# A helical minibinder against an IS110-family transposase domain

## The starting design

The starting design is a 78-residue minibinder that lays two helices and their connecting loop against its target, a transposase IS116/IS110/IS902 C-terminal domain-containing protein from Actinomycetes. Every structure and every effect on binding described here comes from computation, not experiment.

Target sequence: MLMPLTDVERLDEIPEVGAATAQVILAEIGTDMTVFPTADHLAAWARLSPRTFQSGPKNTSGPAGKGNPWLRGALGEAAVSAARTDTFLGARYRRIVTRRGHLKALVAVARSILVTVWHLMNDPTTRYRDLGPDWHTKNLDPARKTRDLVRQLTTPGYDVTLTPAGA

Starting binder sequence: DNSVFKAFFYILKEELEDFDDDDNVDKAIDDIEDLIKALESIEKELKESDEDNEKIIKMVKELIEAFKKALEKFKKKQ

Here is the predicted structure of the unmutated complex.
């Protein structure tokens, strides 16, 4: 007999979304994604913002409210934790923070977590599989990669000299 | 039939919307170029797969074109 994972167990597979956080998310959004016909509808409904990461108010009045602070709080906490991980979401934070700063990067990660939740709930047969932190750099232009590595070494104060190998 | 791949696509669509006129131009160009190359690699893998990926390939192509438009916008700022 095959024993499928519960919804909470499947959401727990998302980096830094534990069982308690998953339960909060499901209490707020339910399990029926026809209420949110697309992931964009759910993300817009949640209204994540930089204020989410400045200790937003906790809502104890119920799980079914539209765009409620309880959901935003749970996603914000998960996003802060995920940003530090060696995962697809962590890499997304590190790309965005260099362009737009810390708070906007955390908002983006929180939205990404919620989008992932929507897709897992919309297809109950699917499980989370992280794409890793290096997905977007696996085909990185060699000249660009070299420039980035040189910058990483010169920042702590090293002088870098490059000598072509076999060219 | 892997819904995580669809979530991945929507996250990258959100990242396109996170590029702003106020962004550091050089960083934006670098990030967009990397994302286009990665998406083109995914498009190639999907086309070479035995699976029916026609809908996903169309989504990836549209995203690539949107990133190319954003790239041209930032290159004009240099």
């Amino acid at each position: 007999m095959l024993m499928p994972l519960t919804d909470v167990e499947r959401l727990d597979e998302i980096p830094e979304v534990g069982a308690a956080t998953a339960q909060v998310i499901l209490a707020e959004i339910g399990t029926d994604m026809t209420v949110f016909p697309t992931a964009d509808h759910l993300a817009a409904w949640a209204r994540l913002s930089p204020r989410t990461f400045q200790s937003g108010p906790k809502n104890t009045s119920g799980p079914a409210g539209k765009g409620n602070p309880w959901l935003r709080g749970a996603l914000g906490e998960a996003a802060v934790s995920a940003a530090r991980t060696d995962t697809f979401l962590g890499a997304r934070y590190r790309r965005i923070v260099t362009r737009r700063g810390h708070l906007k990067a955390l908002v983006a990660v929180a939205r990404s977590i919620l989008v992932t939740v929507w897709h897992l709930m919309n297809d109950p047969t699917t499980r989370y599989r992280d794409l890793g932190p290096d997905w977007h750099t696996k085909n990185l232009d060699p000249a660009r990669k070299t420039r980035d590595l040189v910058r990483q070494l010169t920042t702590p104060g090293y002088d870098v000299t490059l000598t072509p190998a076999g060219a | 039939d892997n819904s995580v791949f669809k979530a991945f696509f929507y996250i990258l669509k959100e990242e396109l919307e996170d590029f702003d006129d106020d962004d550091n131009v050089d960083k934006a160009i670098d990030d967009i170029e990397d994302l286009i190359k990665a998406l083109e690699s995914i498009e190639k893998e999907l086309k070479e797969s035995d699976e029916d990926n026609e809908k996903i390939i169309k989504m990836v192509k549209e995203l690539i074109e949107a990133f190319k438009k954003a790239l041209e916008k930032f290159k004009k700022k240099q």

On binder helix 1, F8, I11 and L12 gather around target F88. Binder E15, D18, D20 and D23 form salt bridges within a cluster of target arginines: R92, R95, R99 and R100. On helix 2, D31 pairs with target R99 and D34 with target R144, while A38 and I42 rest against target W135.

Each variant makes substitutions in the incumbent, the best design so far, and is judged against it.

## Helix 1 and the aromatic patch

Q: What does F8Y, in helix 1, do?

A: The modelled interface improves greatly. Binder F8 lies against target F88, L131 and W135. Tyrosine keeps F88 and L131 and adds hydrogen bonds to the backbone of target R129 and L131. Its hydroxyl probably secures the ring by finding polar partners at the edge of a hydrophobic patch. F8Y is carried forward.

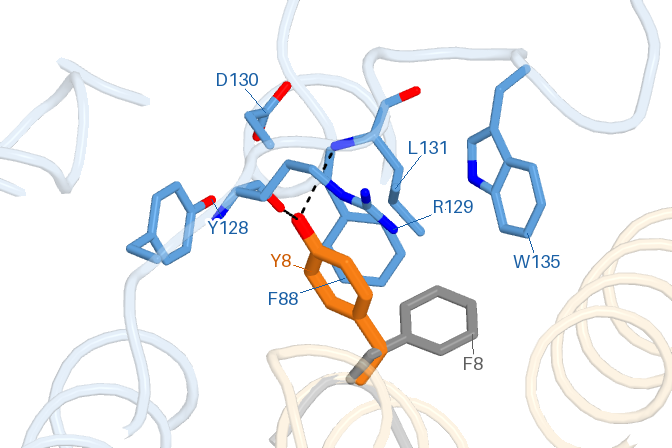
Binder F8Y, with the old side chain in gray and the new in orange, among target residues in blue, including F88, R129, L131 and W135. Throughout, dashed lines are the polar contacts of just the one model drawn; some don't hold up in repeat predictions, and the text doesn't count them.

Q: How do V4Y in helix 1 and S41V in helix 2 fare together?

A: They improve the modelled interface. Binder V4 only grazes the target loop from T126 to R129, whereas the larger tyrosine rests on R129. Binder V41 gives up serine's contact with target W135 and just brushes N139. Elsewhere, binder Y10 gains hydrogen bonds to target D40. A ring against arginine is a plausible benefit, but neither substitution is tested alone. Both join the incumbent.

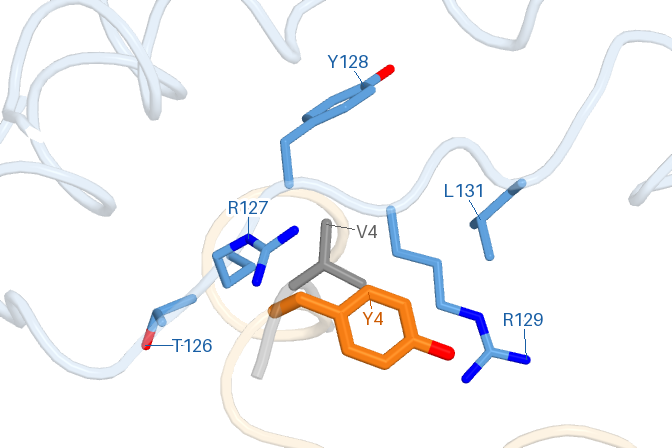
Binder V4Y beside target T126, R127, Y128 and R129.

Q: What follows from L12Y and E14D, both in helix 1?

A: The modelled interface deteriorates sharply, and the incumbent stays. Binder Y12 keeps leucine's contacts with target F88 and W135 and adds a hydrogen bond to W135. The shorter D14 retains the salt bridge to target R111. Binder Y10 loses its hydrogen bonds to target D40, but the contacts do not clearly explain so large a setback.

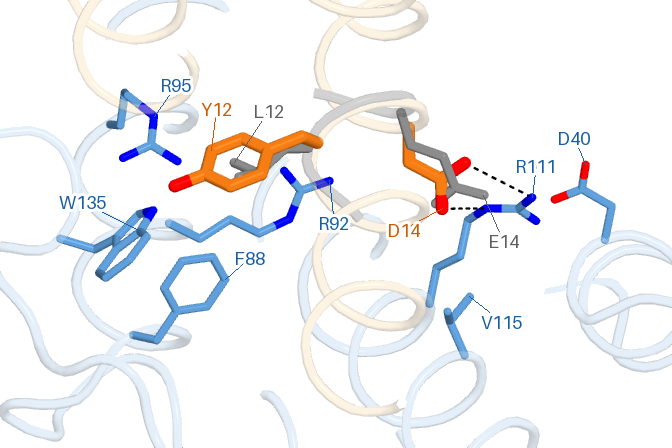
Binder L12Y and E14D with target D40, F88, R111 and W135.

Q: What about A7I in helix 1 with D31S in helix 2?

A: The modelled interface deteriorates, so neither is kept. Binder A7 touches target H119, and isoleucine extends to T116 and L120 as well. Serine replaces the salt bridge from binder D31 to target R99 with a hydrogen bond. The lost charge pairing may outweigh the added packing, though the two effects are not separated.

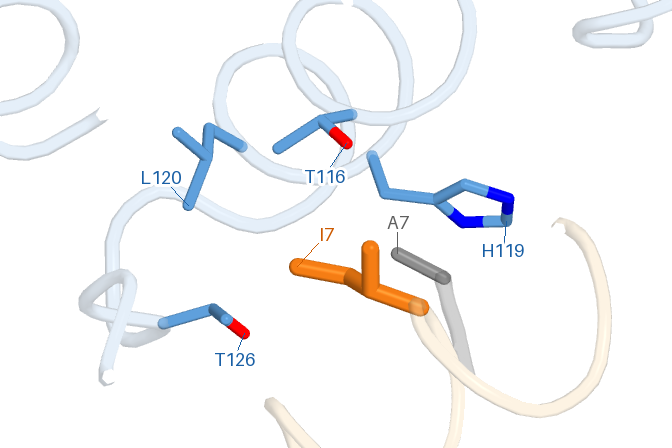
Binder A7I near target T116, H119 and L120.

Q: How does the combination of A7V, E14D and D31L compare?

A: This variant is set aside because the modelled interface deteriorates. Binder V7 adds contact with target T116, and D14 still pairs with target R111 but no longer packs against it. Binder L31 lies against target R95 and cannot form aspartate's salt bridge to R99. Removing an acid from this basic surface is one possible cause.

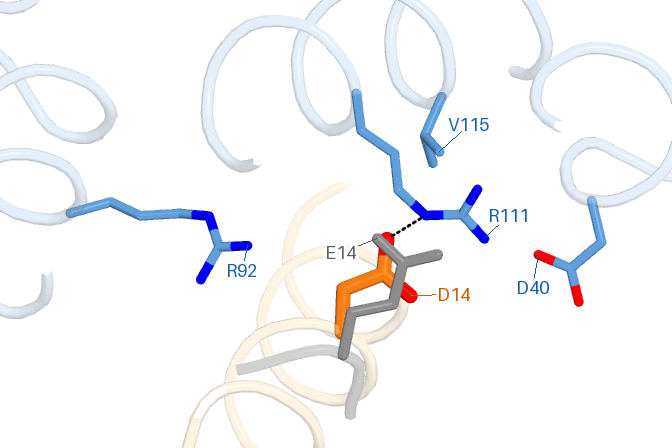
Binder E14D with target D40, R92, R111 and V115.

## The central interface and the arginine cluster

Q: What happens with E15P in helix 1 and K27W in helix 2?

A: The modelled interface deteriorates severely, and the binder can no longer be placed reliably. In the incumbent, E15 forms salt bridges to target R92, R95 and R99, while K27 hardly reaches target T98. Proline removes the charge and tends to disrupt helices, making it the likelier culprit, although tryptophan may contribute. Both are dropped.

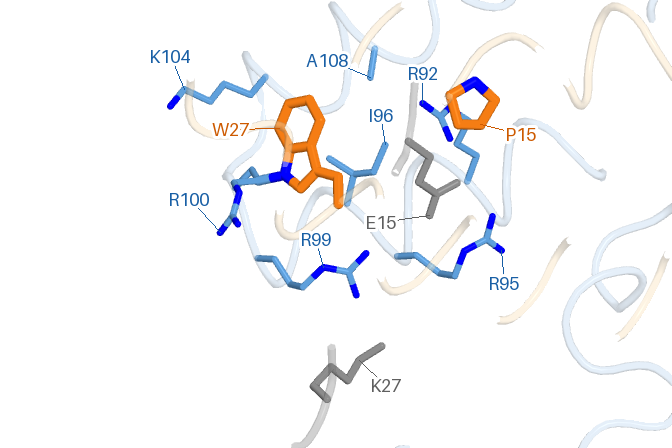
Binder E15P and K27W with target R92, R95, R99 and R100.

Q: Where do I11Q, D18L and F19A, in helix 1 and the loop, lead?

A: To a large deterioration of the modelled interface, with no dependable binding arrangement. The incumbent's I11 nestles among target F88, R92, S112 and V115, its D18 pairs with R92, and its F19 leans on R99. A polar amide at a largely nonpolar contact, a lost charge and a missing ring could each do harm. None is retained.

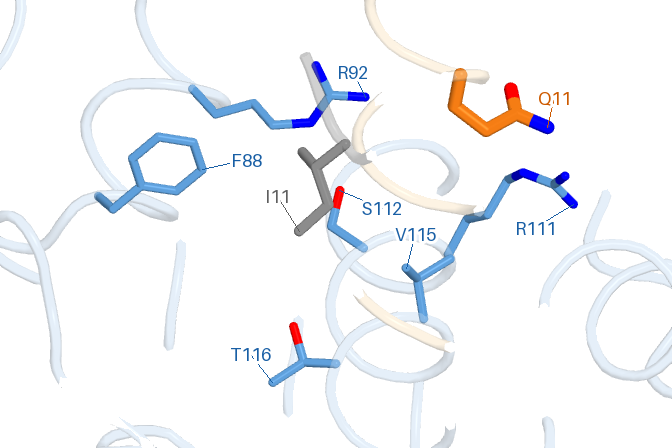
Binder I11Q, overlaid on the earlier design's pose, among target F88, R92, S112 and V115.

## Along the face and edges of helix 1

Q: What is the effect of S3N and Y10E in helix 1, with A38G in helix 2?

A: The modelled interface improves. Binder E10 gives up tyrosine's packing on target A39 and D40 and its hydrogen bonds to D40, keeps V115, and gains a hydrogen bond to H119. That bond may help, despite the like charge of target D40 nearby. Binder N3 remains as peripheral as serine, and G38 largely withdraws from target W135 and H136. All three are carried forward, with the credit unresolved.

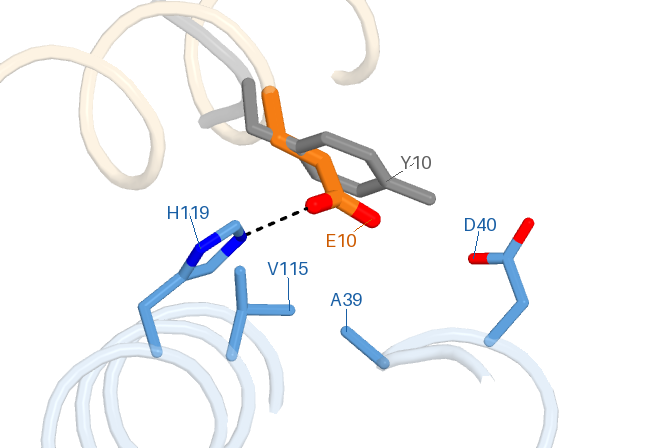
Binder Y10E beside target A39, D40, V115 and H119.

Q: What does L12Y do on its own?

A: The modelled interface deteriorates. Binder L12 touches both target F88 and W135, but here tyrosine touches only F88. Binder I11 also loses target V115, and binder L35 loses target W135 and H136. With both Y12 variants faring poorly, the bulkier ring may disturb the surrounding fit. Leucine stays.

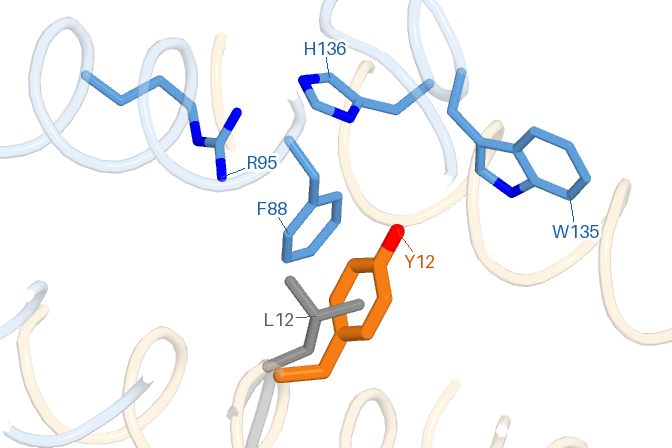
Binder L12Y with target F88, R95, W135 and H136.

Q: How does the design respond to I11T and E15Y in helix 1, plus D34E in helix 2?

A: The modelled interface deteriorates drastically, leaving no trustworthy pose to inspect. The variant alters the incumbent's I11 packing around target F88, its E15 salt bridges to the arginine cluster, and its D34 pairing with target R144. Every variant changing binder position 11 or 15 loses its pose, which suggests that both matter, though neither is changed alone. The incumbent stands.

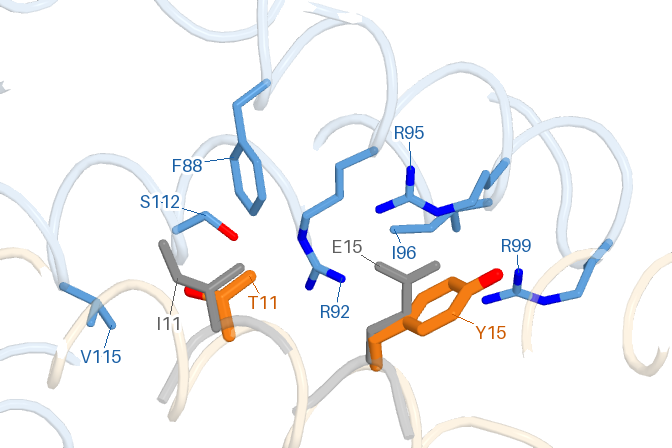
Binder I11T and E15Y, overlaid on the earlier design's pose, with target F88, R92, R95, R99 and V115.

Q: What comes of Y4F and K6I, near the start of helix 1?

A: The modelled interface deteriorates, and both are discarded. Binder F4 keeps target R129 and adds T116, L120, T126 and Y128. Binder I6 settles against target H119, which lysine only skims. Meanwhile, binder Y8 loses its packing on target Y128, and E10 its packing on target V115. New contacts at this end may come at the expense of the fit farther along.

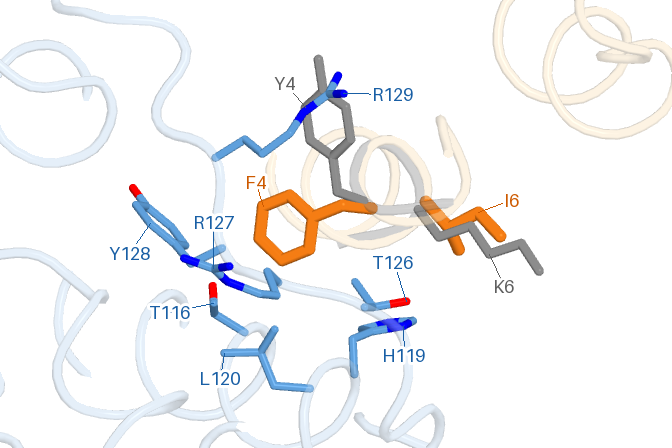
Binder Y4F and K6I with target T116, H119, L120, Y128 and R129.

## Helix 2 and the basic surface

Q: What does D31S do by itself?

A: The modelled interface deteriorates greatly. Binder D31 lies against target R95 and forms a salt bridge with R99, whereas serine scarcely reaches either. Binder D34 also loses its salt bridge to target R144. This isolated substitution suggests that the acid helps seat helix 2, consistent with the earlier variants that remove it. D31 is retained.

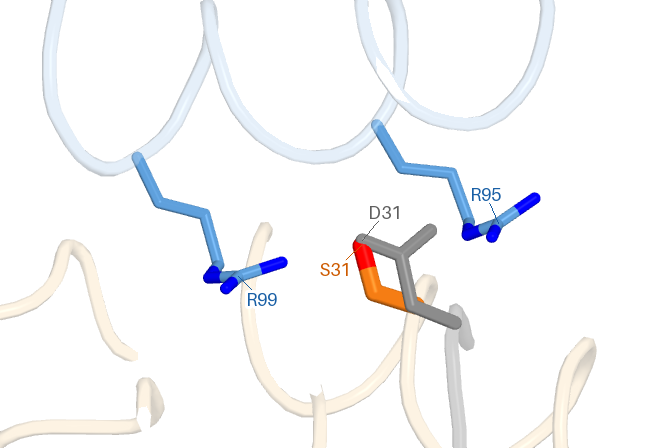
Binder D31S facing target R95 and R99.

Q: How does K27G, in helix 2, turn out?

A: The modelled interface is about the same. Binder K27 only grazes target T98 and R99, so probably little is lost when glycine makes no lasting contact. In the binder loop, D22 takes over from D23 as a partner for target R99. The incumbent keeps K27.

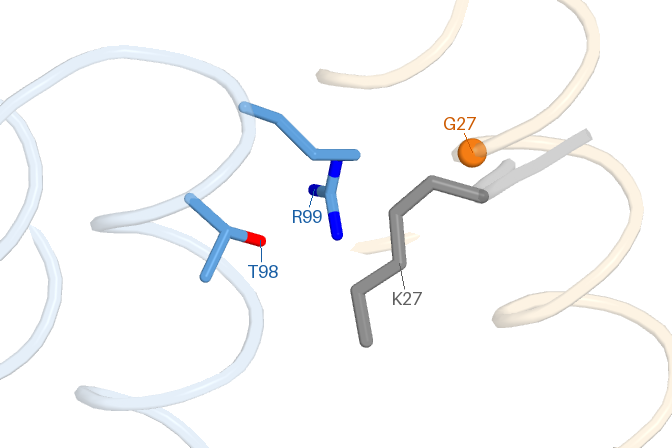
Binder K27G near target T98 and R99.

Q: And K37L, farther along the same helix?

A: It leaves the modelled interface essentially unchanged and is not adopted. Binder K37 makes marginal contact with target D141, and leucine finds no steady partner. Salt bridges from binder D20 to target R100 and from D23 to target R99 disappear, suggesting that these loop pairings contribute little.

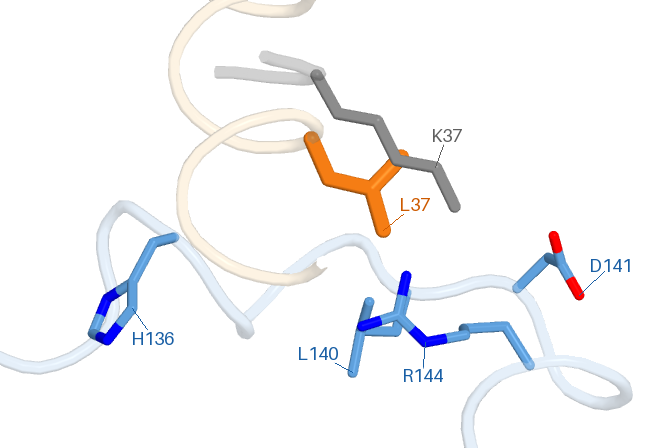
Binder K37L with target H136, L140, D141 and R144.

## Both helices and their connecting loop

Q: What results from E10V and D18T in helix 1, with D30Q in helix 2?

A: The modelled interface deteriorates. Binder V10 keeps target V115 but loses the hydrogen bond to H119, and T18 hydrogen-bonds to target R99 instead of R100. Binder D30 forms salt bridges with target R144, R147 and R151, while neutral glutamine has no stable contact. That loss is a plausible cause, though it is not isolated. The incumbent is unchanged.

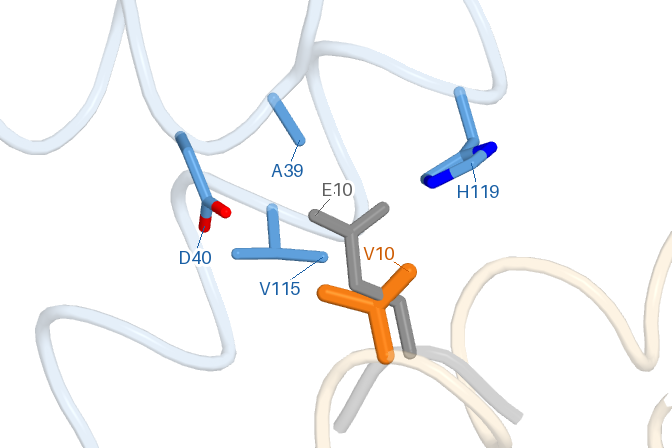
Binder E10V beside target A39, D40, V115 and H119.

Q: What if D30Q comes with A7I and F19L instead?

A: Here too the modelled interface deteriorates, and nothing is carried forward. Binder I7 adds target T116 to its H119 contact, and L19 rests on target R99 as phenylalanine does. Binder Q30 again leaves the target arginines, and Y8 loses its hydrogen bond to the backbone of target L131. The shared D30Q is suspect, but so is enlarging A7, which appears only in unsuccessful variants.

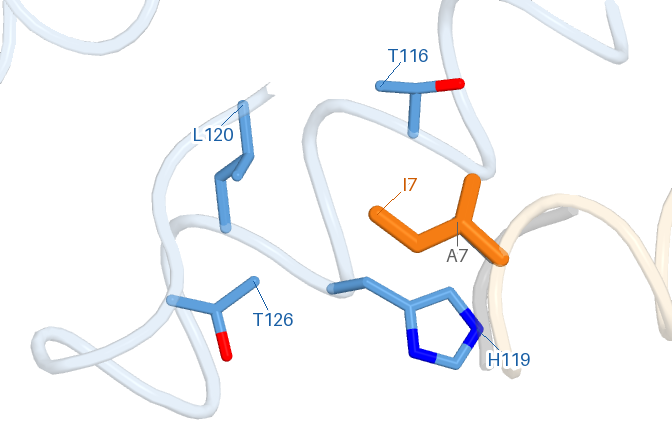
Binder A7I with target T116, H119, L120 and T126.

Q: What does lengthening two acids, with D22E in the loop and D34E in helix 2, do?

A: The modelled interface holds roughly steady. Binder D22 has no regular partner, while E22 forms a salt bridge to target R99 as binder D23 loses its own. Binder E34 keeps target H136 but loses T137 and the salt bridge to R144. The effects may cancel, or each may be small. The incumbent remains.

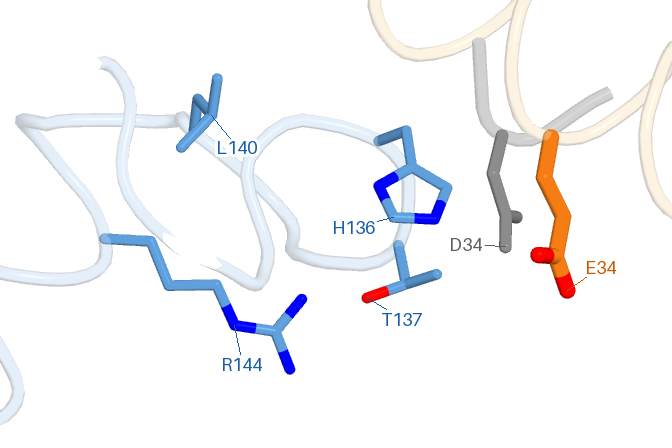
Binder D34E near target H136, T137, L140 and R144.

## What this target wants from a binder

The best design overall carries S3N, V4Y, F8Y, Y10E, A38G and S41V. Its interface is confidently modelled and is predicted to be far better than that of the starting design.

Final binder sequence: DNNYFKAYFEILKEELEDFDDDDNVDKAIDDIEDLIKGLEVIEKELKESDEDNEKIIKMVKELIEAFKKALEKFKKKQ

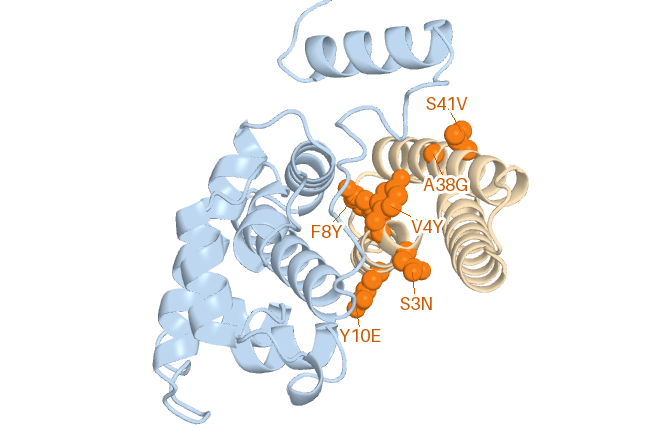
The whole final complex, with the target in pale blue, the binder in pale orange and the side chains that differ from the start as orange spheres.

The predictions favor a hydrophobic center on target F88 and W135. Tyrosine at binder position 8 has the clearest support, combining ring packing with hydrogen bonds to the target backbone. Aliphatic binder residues I11, L12, L35 and I42 complete this patch. Nearby, the favored design has Y4 on target R129, and a small A7 and a hydrogen-bonding E10 at target H119, though these preferences rest on combined substitutions.

The predictions also favor acids facing the target's arginines: binder E15 toward R92, R95 and R99, D31 toward R99, and D30 toward R144, R147 and R151. Of these, only D31 is tested alone. Binder positions 22, 27, 34 and 37 tolerate the replacements in the neutral variants.

The models argue against neutralizing D31 or placing tyrosine at position 12. More tentatively, they disfavor polar residues at 11, loss of the acid at 15 or 30, and larger hydrophobic side chains at 7, even when these add contacts.